# Tuning a nanobody against an antibiotic biosynthesis monooxygenase family protein

The target is an antibiotic biosynthesis monooxygenase family protein from Streptosporangiales.

Target sequence: MIAVTRFTVPAEEAESFTGQARSVLTALETMPGHDGGRLARAMDDQDLWLMITEWEGAGFYRRALSNFEVRMAILPLMTYMINEPGAYEPV

Starting nanobody binder, numbered sequentially: EVQLVESGGGQVETGGSLRLSCQASGSTFDIIFDAWFRQRPGKEREFVATIDVDGDEPTYGSSVKGRFTISRDNAKSTVYLQMNSLKPEDTAVYYCYALTVDRSSWGQGTQVTVSS

This is the structural model for those sequences.
């Protein structure tokens, strides 16, 4: 299972956002079923960011998002998140 | 998808109380946790409170801790924010938020105005 979250982040907030996003990746890394994670910035849009994580299944990702430490790490990112489909099945 | 509708906003005097409601509809079983955020005039949206789907581990922003209480009623698919000892600084648009595996959802917001 592939989870994709995109964010709109003002350039002046990018350094703080990067630290917060890396904290989320670190917290997710400790969760059962985690298979990888990356943070990236769009090459042609400096305000657009991508977090991609991989999981053994959607149930693992759901349980990871329910974890208290993960939830606390996500709080600072919530206002940046783009409301769009983010859960994908590999083909 | 989940749709969220806030209600219970309005005008109240300093020291007063209000109870906000956030009713969810659609794929409400998919909700992992809910939160309240607010946007004060001229400020960015800030965290107020969060609660998981089981009603466990409520957490509050430092400016509201001890005065606000988040709760939920899963039978009604509703999350509440009880706001006590209101101050003029609590004047804001209050937004409900829900996270699912597939996406995040925001309500339209409800205005709270606390007068002196």
């Amino acid at each position: 299972m592939i989870a994709v979250t995109r964010f709109t982040v003002p350039a002046e907030e990018a350094e703080s956002f990067t630290g917060q996003a890396r904290s989320v990746l670190t917290a997710l890394e400790t969760m059962p079923g985690h298979d990888g994670g990356r943070l990236a910035r769009a090459m042609d849009d400096q305000d657009l960011w991508l977090m991609i994580t991989e999981w053994e299944g959607a149930g693992f990702y759901r349980r990871a998002l329910s974890n208290f430490e993960v939830r606390m790490a996500i709080l600072p990112l919530m206002t940046y998140m783009i409301n769009e489909p983010g859960a994908y099945e590999p083909v | 998808e989940v749709q969220l509708v806030e209600s219970g906003g309005g005008q109240v005097e300093t020291g007063g109380s209000l109870r906000l409601s956030c009713q969810a509809s659609g794929s409400t079983f998919d909700i992992i946790f809910d939160a309240w955020f607010r946007q004060r005039p001229g400020k960015e949206r800030e965290f107020v409170a969060t609660i998981d789907v089981d009603g466990d581990e409520p957490t509050y922003g430092s400016s509201v801790k001890g005065r606000f209480t988040i709760s939920r009623d899963n039978a009604k698919s509703t999350v509440y924010l009880q706001m006590n000892s209101l101050k003029p600084e609590d004047t804001a648009v209050y937004y409900c938020y829900a996270l699912t595996v597939d996406r995040s959802s925001w309500g339209q917001g409800t205005q709270v105005t606390v007068s002196s």

Every structure and binding effect here is a computed prediction, plausible but unmeasured.

## Step 1

Q: Binder T50 rests on target L75. In the binder's CDR3 loop, D102 hydrogen-bonds to the backbone of target G86 and A87, and R103 lies against target E84 and P85. Would you expect T50A, D102N and R103S to loosen the hold?

A: Yes, it is predicted to loosen, so the starting design remains the parent sequence. N102 keeps the hydrogen bonds, but A50 and S103 hardly reach the target, and binder R45 leaves target T79. Lost packing is a likely cause.

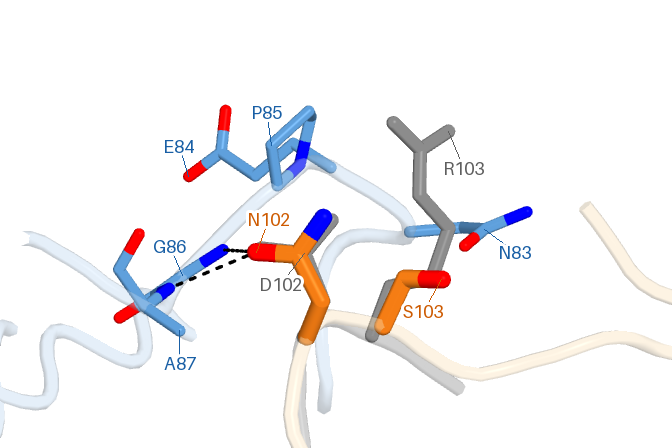
D102N and R103S beside target N83 to A87, with old side chains gray, new ones orange and target residues blue. Here and below, any dashes link polar atoms that lie close in one sampled model; the text follows the consensus of the predictions, so the two can differ.

## Step 2

Q: In CDR2, E57 touches target F68 and forms a salt bridge with target R71, while T59 meets target M72. What happens to binding with E57I and T59W?

A: It likely stays put, and the parent sequence stands. Both new side chains touch F68, and W59 keeps M72. Added hydrophobic contact may offset the lost salt bridge.

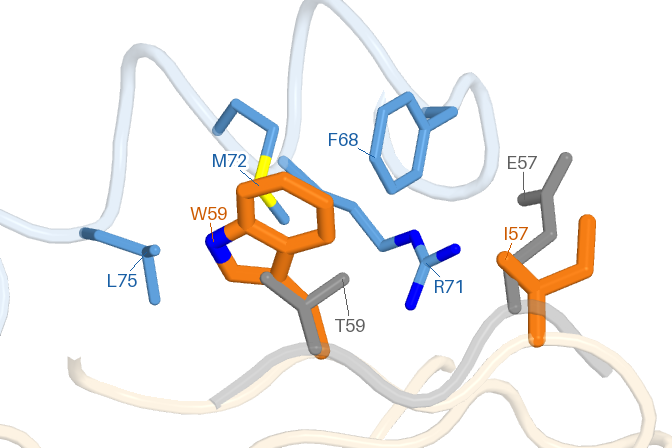
E57I and T59W with target F68, R71, M72 and L75.

## Step 3

Q: Binder D56 grazes target R71, D102 bonds to target G86 and A87, and S104's backbone hydrogen-bonds to target N83. Gain, loss or no change from D56G, D102N and S104Q?

A: A predicted loss. N102 keeps its contacts, Q104 switches to target M81, and binder E57 loses its salt bridge to R71. Either disruption could contribute, as could removing the charge at 102.

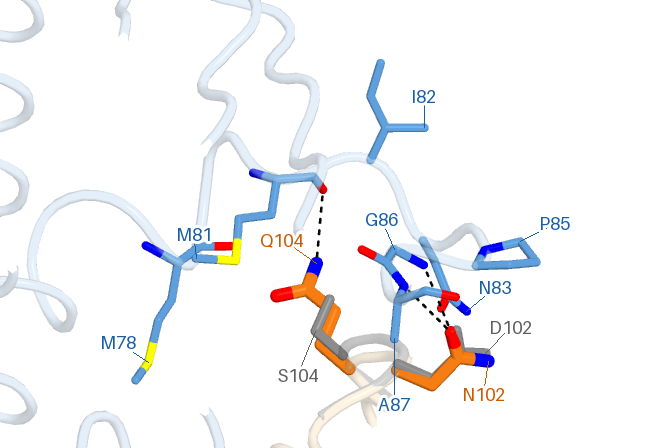
D102N and S104Q near target M81, N83, G86 and A87.

## Step 4

Q: I32 in CDR1 sits against R62, L65 and S66 of a target helix, and V101 in CDR3 meets target Y61 and R62. Do I32V and V101I strengthen the hold?

A: Yes, predicted binding strengthens, and both replacements enter the parent sequence. V32 gives up R62, while I101 keeps both partners and adds target A87. Isoleucine's extra carbon may fill space between helix and loop, though either replacement could be responsible.

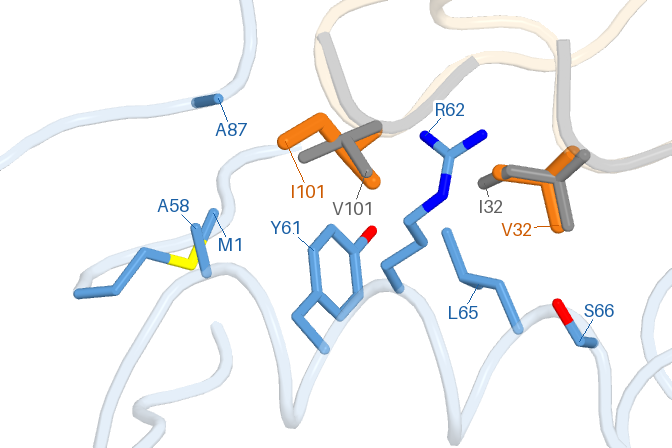
I32V and V101I among target Y61, R62, L65, S66 and A87.

## Step 5

Q: Binder V32 touches target L65 and S66, D52 skims target R71, and R103 lies on target E84 and P85. How should a variant with V32I, D52Q and R103L rank against the parent sequence?

A: Far below it in predicted binding. I32 regains target R62, Q52 presses on S66 and R71 and bonds to the S66 backbone, and L103 adds target N83. These added contacts do not explain the drop.

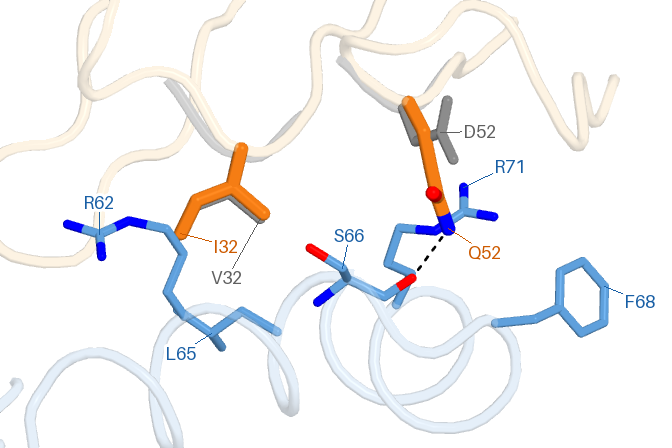
V32I and D52Q with target R62, L65, S66 and R71.

## Step 6

Q: In CDR2, I51 scarcely reaches target R71, and T59 contacts target M72. Is the effect of I51V and T59I on affinity enhancing, neutral or detrimental?

A: Neutral, as modelled, and neither is kept. V51 stays peripheral, while I59 spreads across target F68, M72 and L75. As in step 2, more hydrophobic contact from position 59 brings no evident benefit.

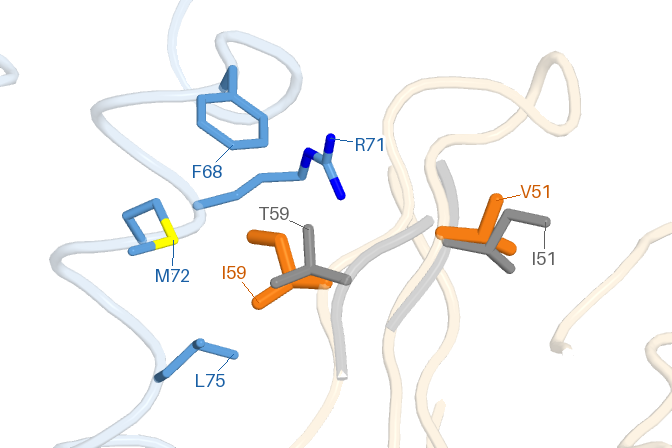
I51V and T59I beside target F68, R71, M72 and L75.

## Step 7

Q: Binder V32 meets target L65 and S66, T50 meets target L75, and E57 touches target F68 and pairs with target R71. Would you expect V32Q, T50F and E57F to loosen the hold?

A: Yes, the modelled hold loosens. Q32 hydrogen-bonds to S66 and F50 adds R71, but F57 loses the bonds to R71. Binder D30 and L99 also release target R62 and L65, respectively, suggesting that the added bulk unsettles neighboring contacts.

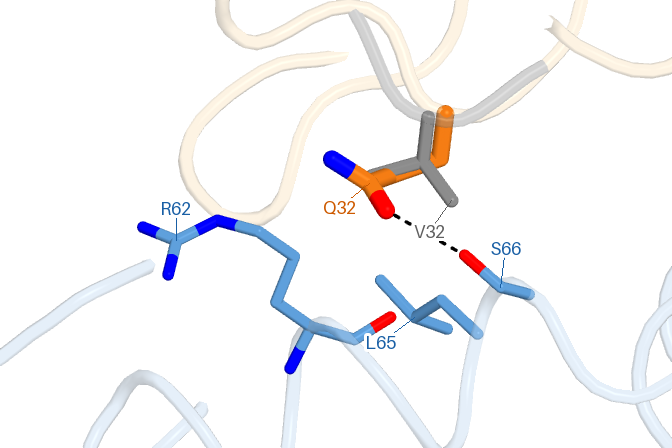
V32Q against target R62, L65 and S66.

## Step 8

Q: Binder E57 forms a salt bridge with target R71, and D102 nestles against the target's P85 to A87 loop. What happens to binding with E57Y and D102I?

A: It likely falls sharply. Y57 retains only target F68, and I102 only the bond between its backbone and that of target G86. Isoleucine's side chain cannot accept hydrogen bonds as aspartate's does, which probably compounds the loss of the salt bridge.

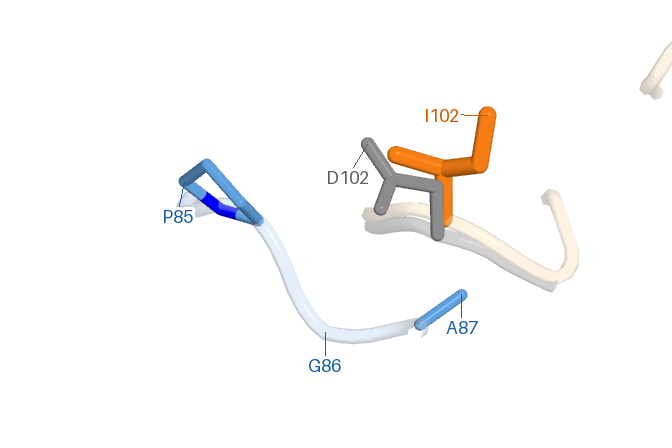
D102I beside target P85, G86 and A87.

## Step 9

Q: Binder D30 bonds through its backbone to target R62, E57 pairs with target R71, and R103 covers target E84 and P85. Gain, loss or no change from D30E, E57M and R103D?

A: A computed loss. E30 keeps the backbone bond, M57 cannot form the salt bridge, and D103 makes only glancing contact. A short acidic side chain may be a poor neighbor for the acidic E84.

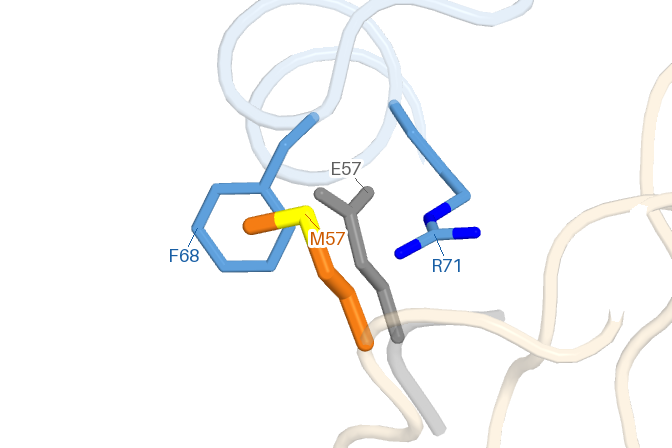
E57M with target F68 and R71.

## Step 10

Q: Binder D52 and S105 only brush target R71 and N83, respectively. Do D52Y and S105G strengthen the hold?

A: No, predicted binding gets much weaker. Y52 lies against target S66 and R71 and hydrogen-bonds to S66, while G105 stays marginal. The contacts give no clear explanation, though the ring may crowd the site or glycine may make CDR3 too flexible.

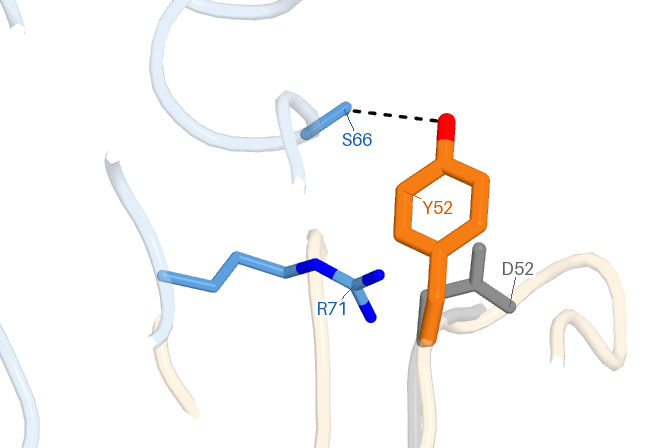
D52Y near target S66 and R71.

## Step 11

Q: Binder D30 makes a backbone hydrogen bond to target R62, D52 grazes target R71, and V53 has no stable target partner. How should a variant with D30E, D52V and V53A rank against the parent sequence?

A: Above it in predicted binding, so all three are carried forward. E30 forms a salt bridge with R62, V52 settles against R71, and A53 remains out of contact. Binder E57 leaves target F68. Glutamate's reach and valine's compact shape may both help, but neither is tested alone.

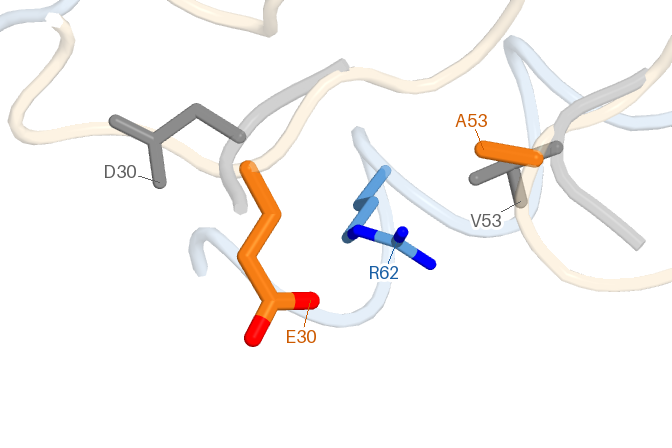
D30E and V53A, shown with target R62.

## Step 12

Q: Binder I101 contacts target Y61, R62 and A87, while R103 hydrogen-bonds to target N83 and lies along E84 and P85. How would you classify the effect of I101R and R103M on affinity: enhancing, neutral or detrimental?

A: Strongly detrimental, by prediction. R101 touches target A58 and Y61 but loses R62 and A87, and M103 packs without the hydrogen bond. Binder E30 loses its salt bridge too. A positive charge near R62 plausibly disturbs a site suited to isoleucine.

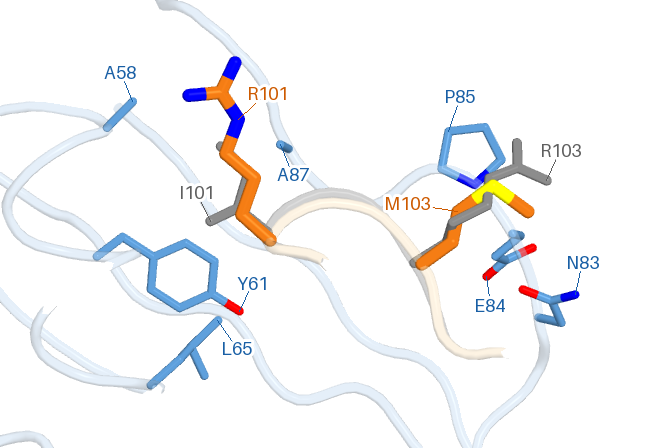
I101R and R103M among target A58, Y61, N83, E84 and P85.

## Step 13

Q: In CDR1, F29 and I31 lightly brush target A87 and R62, respectively. Would you expect F29M and I31M to loosen the hold?

A: Yes, it is expected to loosen. Both methionines remain at the fringe, yet binder I101 loses A87. The original residues may help indirectly, by supporting the shape of the binder's loops.

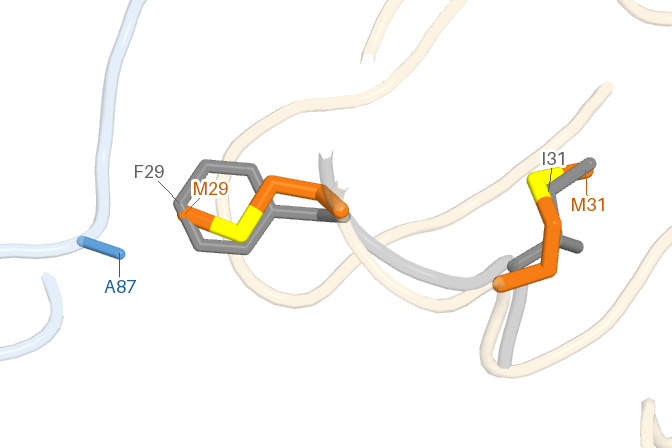
F29M and I31M, shown with target A87.

## Step 14

Q: In CDR3, Y97 leans on target M78, and R103 engages target N83, E84 and P85. What happens to binding with Y97V and R103H?

A: It likely goes up, and both join the parent sequence. Each keeps its predecessor's contacts, including the N83 hydrogen bond. Binder L99 gains M78, T50 regains target L75, and F37 shifts from M78 to L75, although E30 loses its salt bridge. The smaller side chains may together let the hydrophobic surfaces fit better.

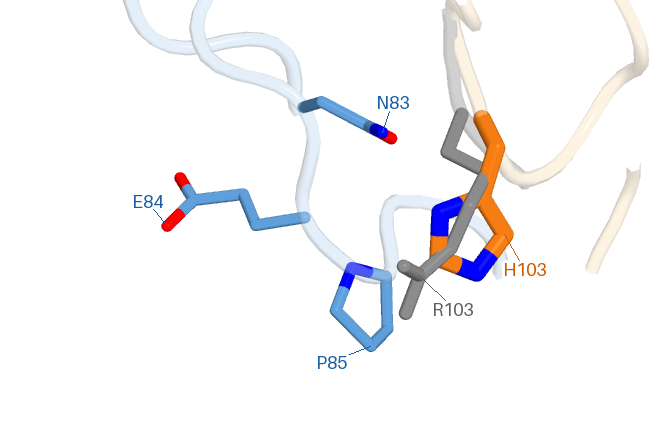
R103H along target N83, E84 and P85.

## Step 15

Q: Binder F29 now skims target R62, I31's backbone bonds to that arginine, and I101 touches target Y61, R62 and A87. Gain, loss or no change from F29L, I31G and I101T?

A: A large predicted loss. G31 keeps its bond, but L29 has no lasting contact, T101 loses A87, and binder E30 and V32 release R62. Glycine may slacken CDR1, while the smaller, polar threonine probably fills isoleucine's place poorly.

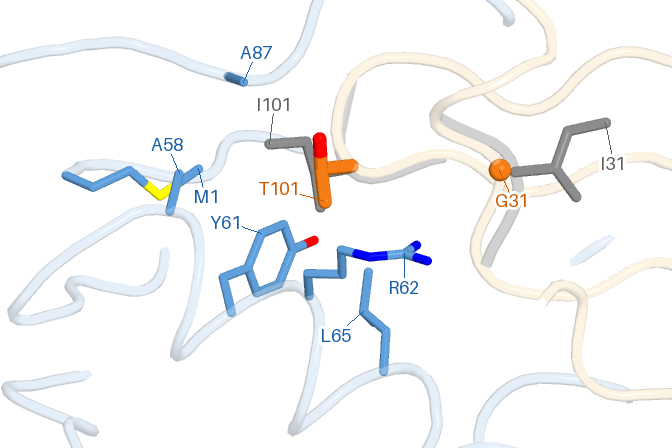
I31G and I101T near target Y61, R62, L65 and A87.

## Step 16

Q: Binder I31 bonds to target R62, F33 rests on target R71 and M78, and D102 grips the backbone of target G86 and A87. Do I31V, F33S and D102F strengthen the hold?

A: No, modelled binding gets weaker. V31 keeps its bond, but S33 only grazes R71, F102 lacks the side-chain hydrogen bonds, and binder L99 leaves target L65 and M78. Losing aromatic packing and polar anchoring together is the likely cost.

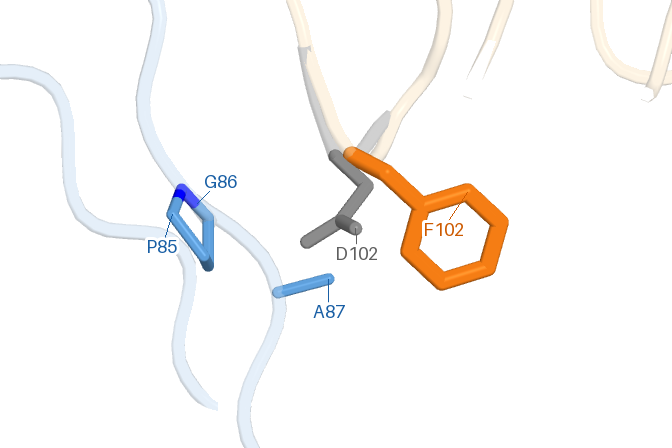
D102F beside target P85, G86 and A87.

## Step 17

Q: Binder V32 contacts target R62, L65 and S66, and I101 spans target Y61, R62 and A87. How should a variant with V32Y and I101M rank against the parent sequence?

A: Far below it in computed binding. Y32 loses S66, M101 keeps only A87, and binder D102 loses its side-chain bonds to target G86 and A87. The longer side chains may displace CDR3 from the target loop.

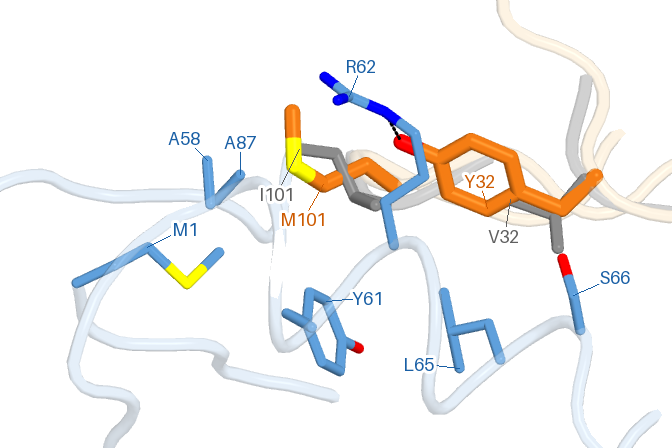
V32Y and I101M among target Y61, R62, L65, S66 and A87.

## Step 18

Q: Binder I101 meets target Y61, R62 and A87, while S104 touches target M81 and bonds through its backbone to target N83. Are I101V and S104H enhancing, neutral or detrimental for affinity?

A: Detrimental, as predicted. H104 adds a bond to the M81 backbone and packing against target I82 and N83, but V101 loses A87. This fits step 4 in suggesting that isoleucine's reach matters, though histidine may carry its own cost.

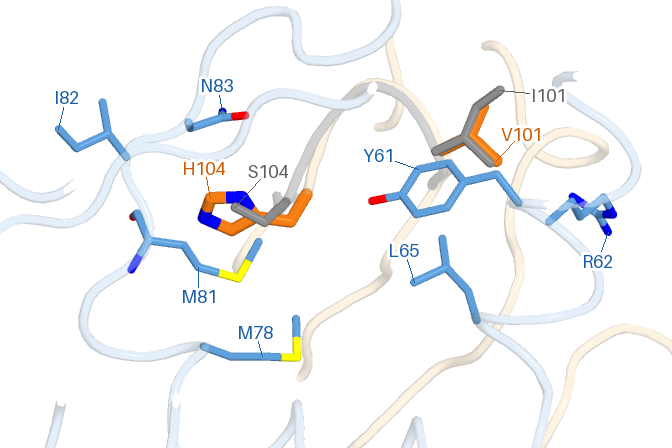
I101V and S104H with target Y61, R62, M81, I82 and N83.

## Step 19

Q: In CDR2, T50 rests on target L75 and V52 on target R71. Would you expect T50Y and V52W to loosen the hold?

A: Yes, the predicted hold loosens greatly. Y50 adds target M72, and W52 spreads over target S66, N67, F68 and R71. However, binder V32, L99 and I101 lose target R62, L65 and A87, respectively. The large rings may prop the rest of the interface apart.

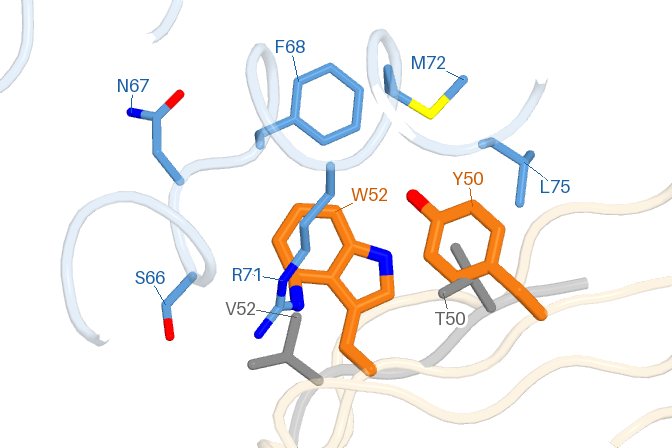
T50Y and V52W against target S66, N67, F68, R71, M72 and L75.

## What the target wants from a binder

The best design comes from step 14 and is predicted to bind far better than the start. It carries D30E, I32V, D52V, V53A, Y97V, V101I and R103H.

Final sequence: EVQLVESGGGQVETGGSLRLSCQASGSTFEIVFDAWFRQRPGKEREFVATIVADGDEPTYGSSVKGRFTISRDNAKSTVYLQMNSLKPEDTAVYYCVALTIDHSSWGQGTQVTVSS

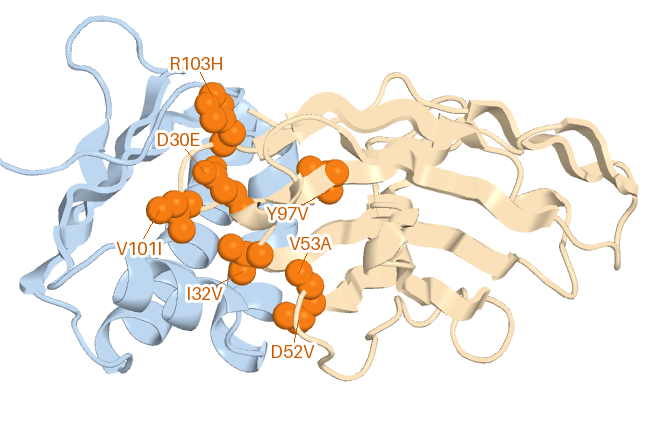
The final complex, with the target pale blue, the binder pale orange and side chains that differ from the start as orange spheres.

The predictions favor a CDR3 that follows the target's M81 to A87 loop. That means isoleucine at binder position 101 to span helix and loop, aspartate at 102 to bond with the target backbone, a residue such as histidine at 103 that both packs and hydrogen-bonds, and serine at 104.

They also favor covering target L65, L75, M78 and T79 with the binder's hydrophobic F33, F37, F47, V97, L99 and W106. Compact side chains suit binder positions 32, 50 and 52, while the backbone at 30 and 31 holds target R62. Positions 57 and 59 appear more tolerant.

Because replacements always come in groups, these preferences are inferences. The predictions argue against aromatic rings at binder positions 32, 50 and 52, polar or charged residues at 101, hydrophobic ones at 102, and short ones at 103. Extra local contact seems to be a poor trade when it disturbs the fit elsewhere.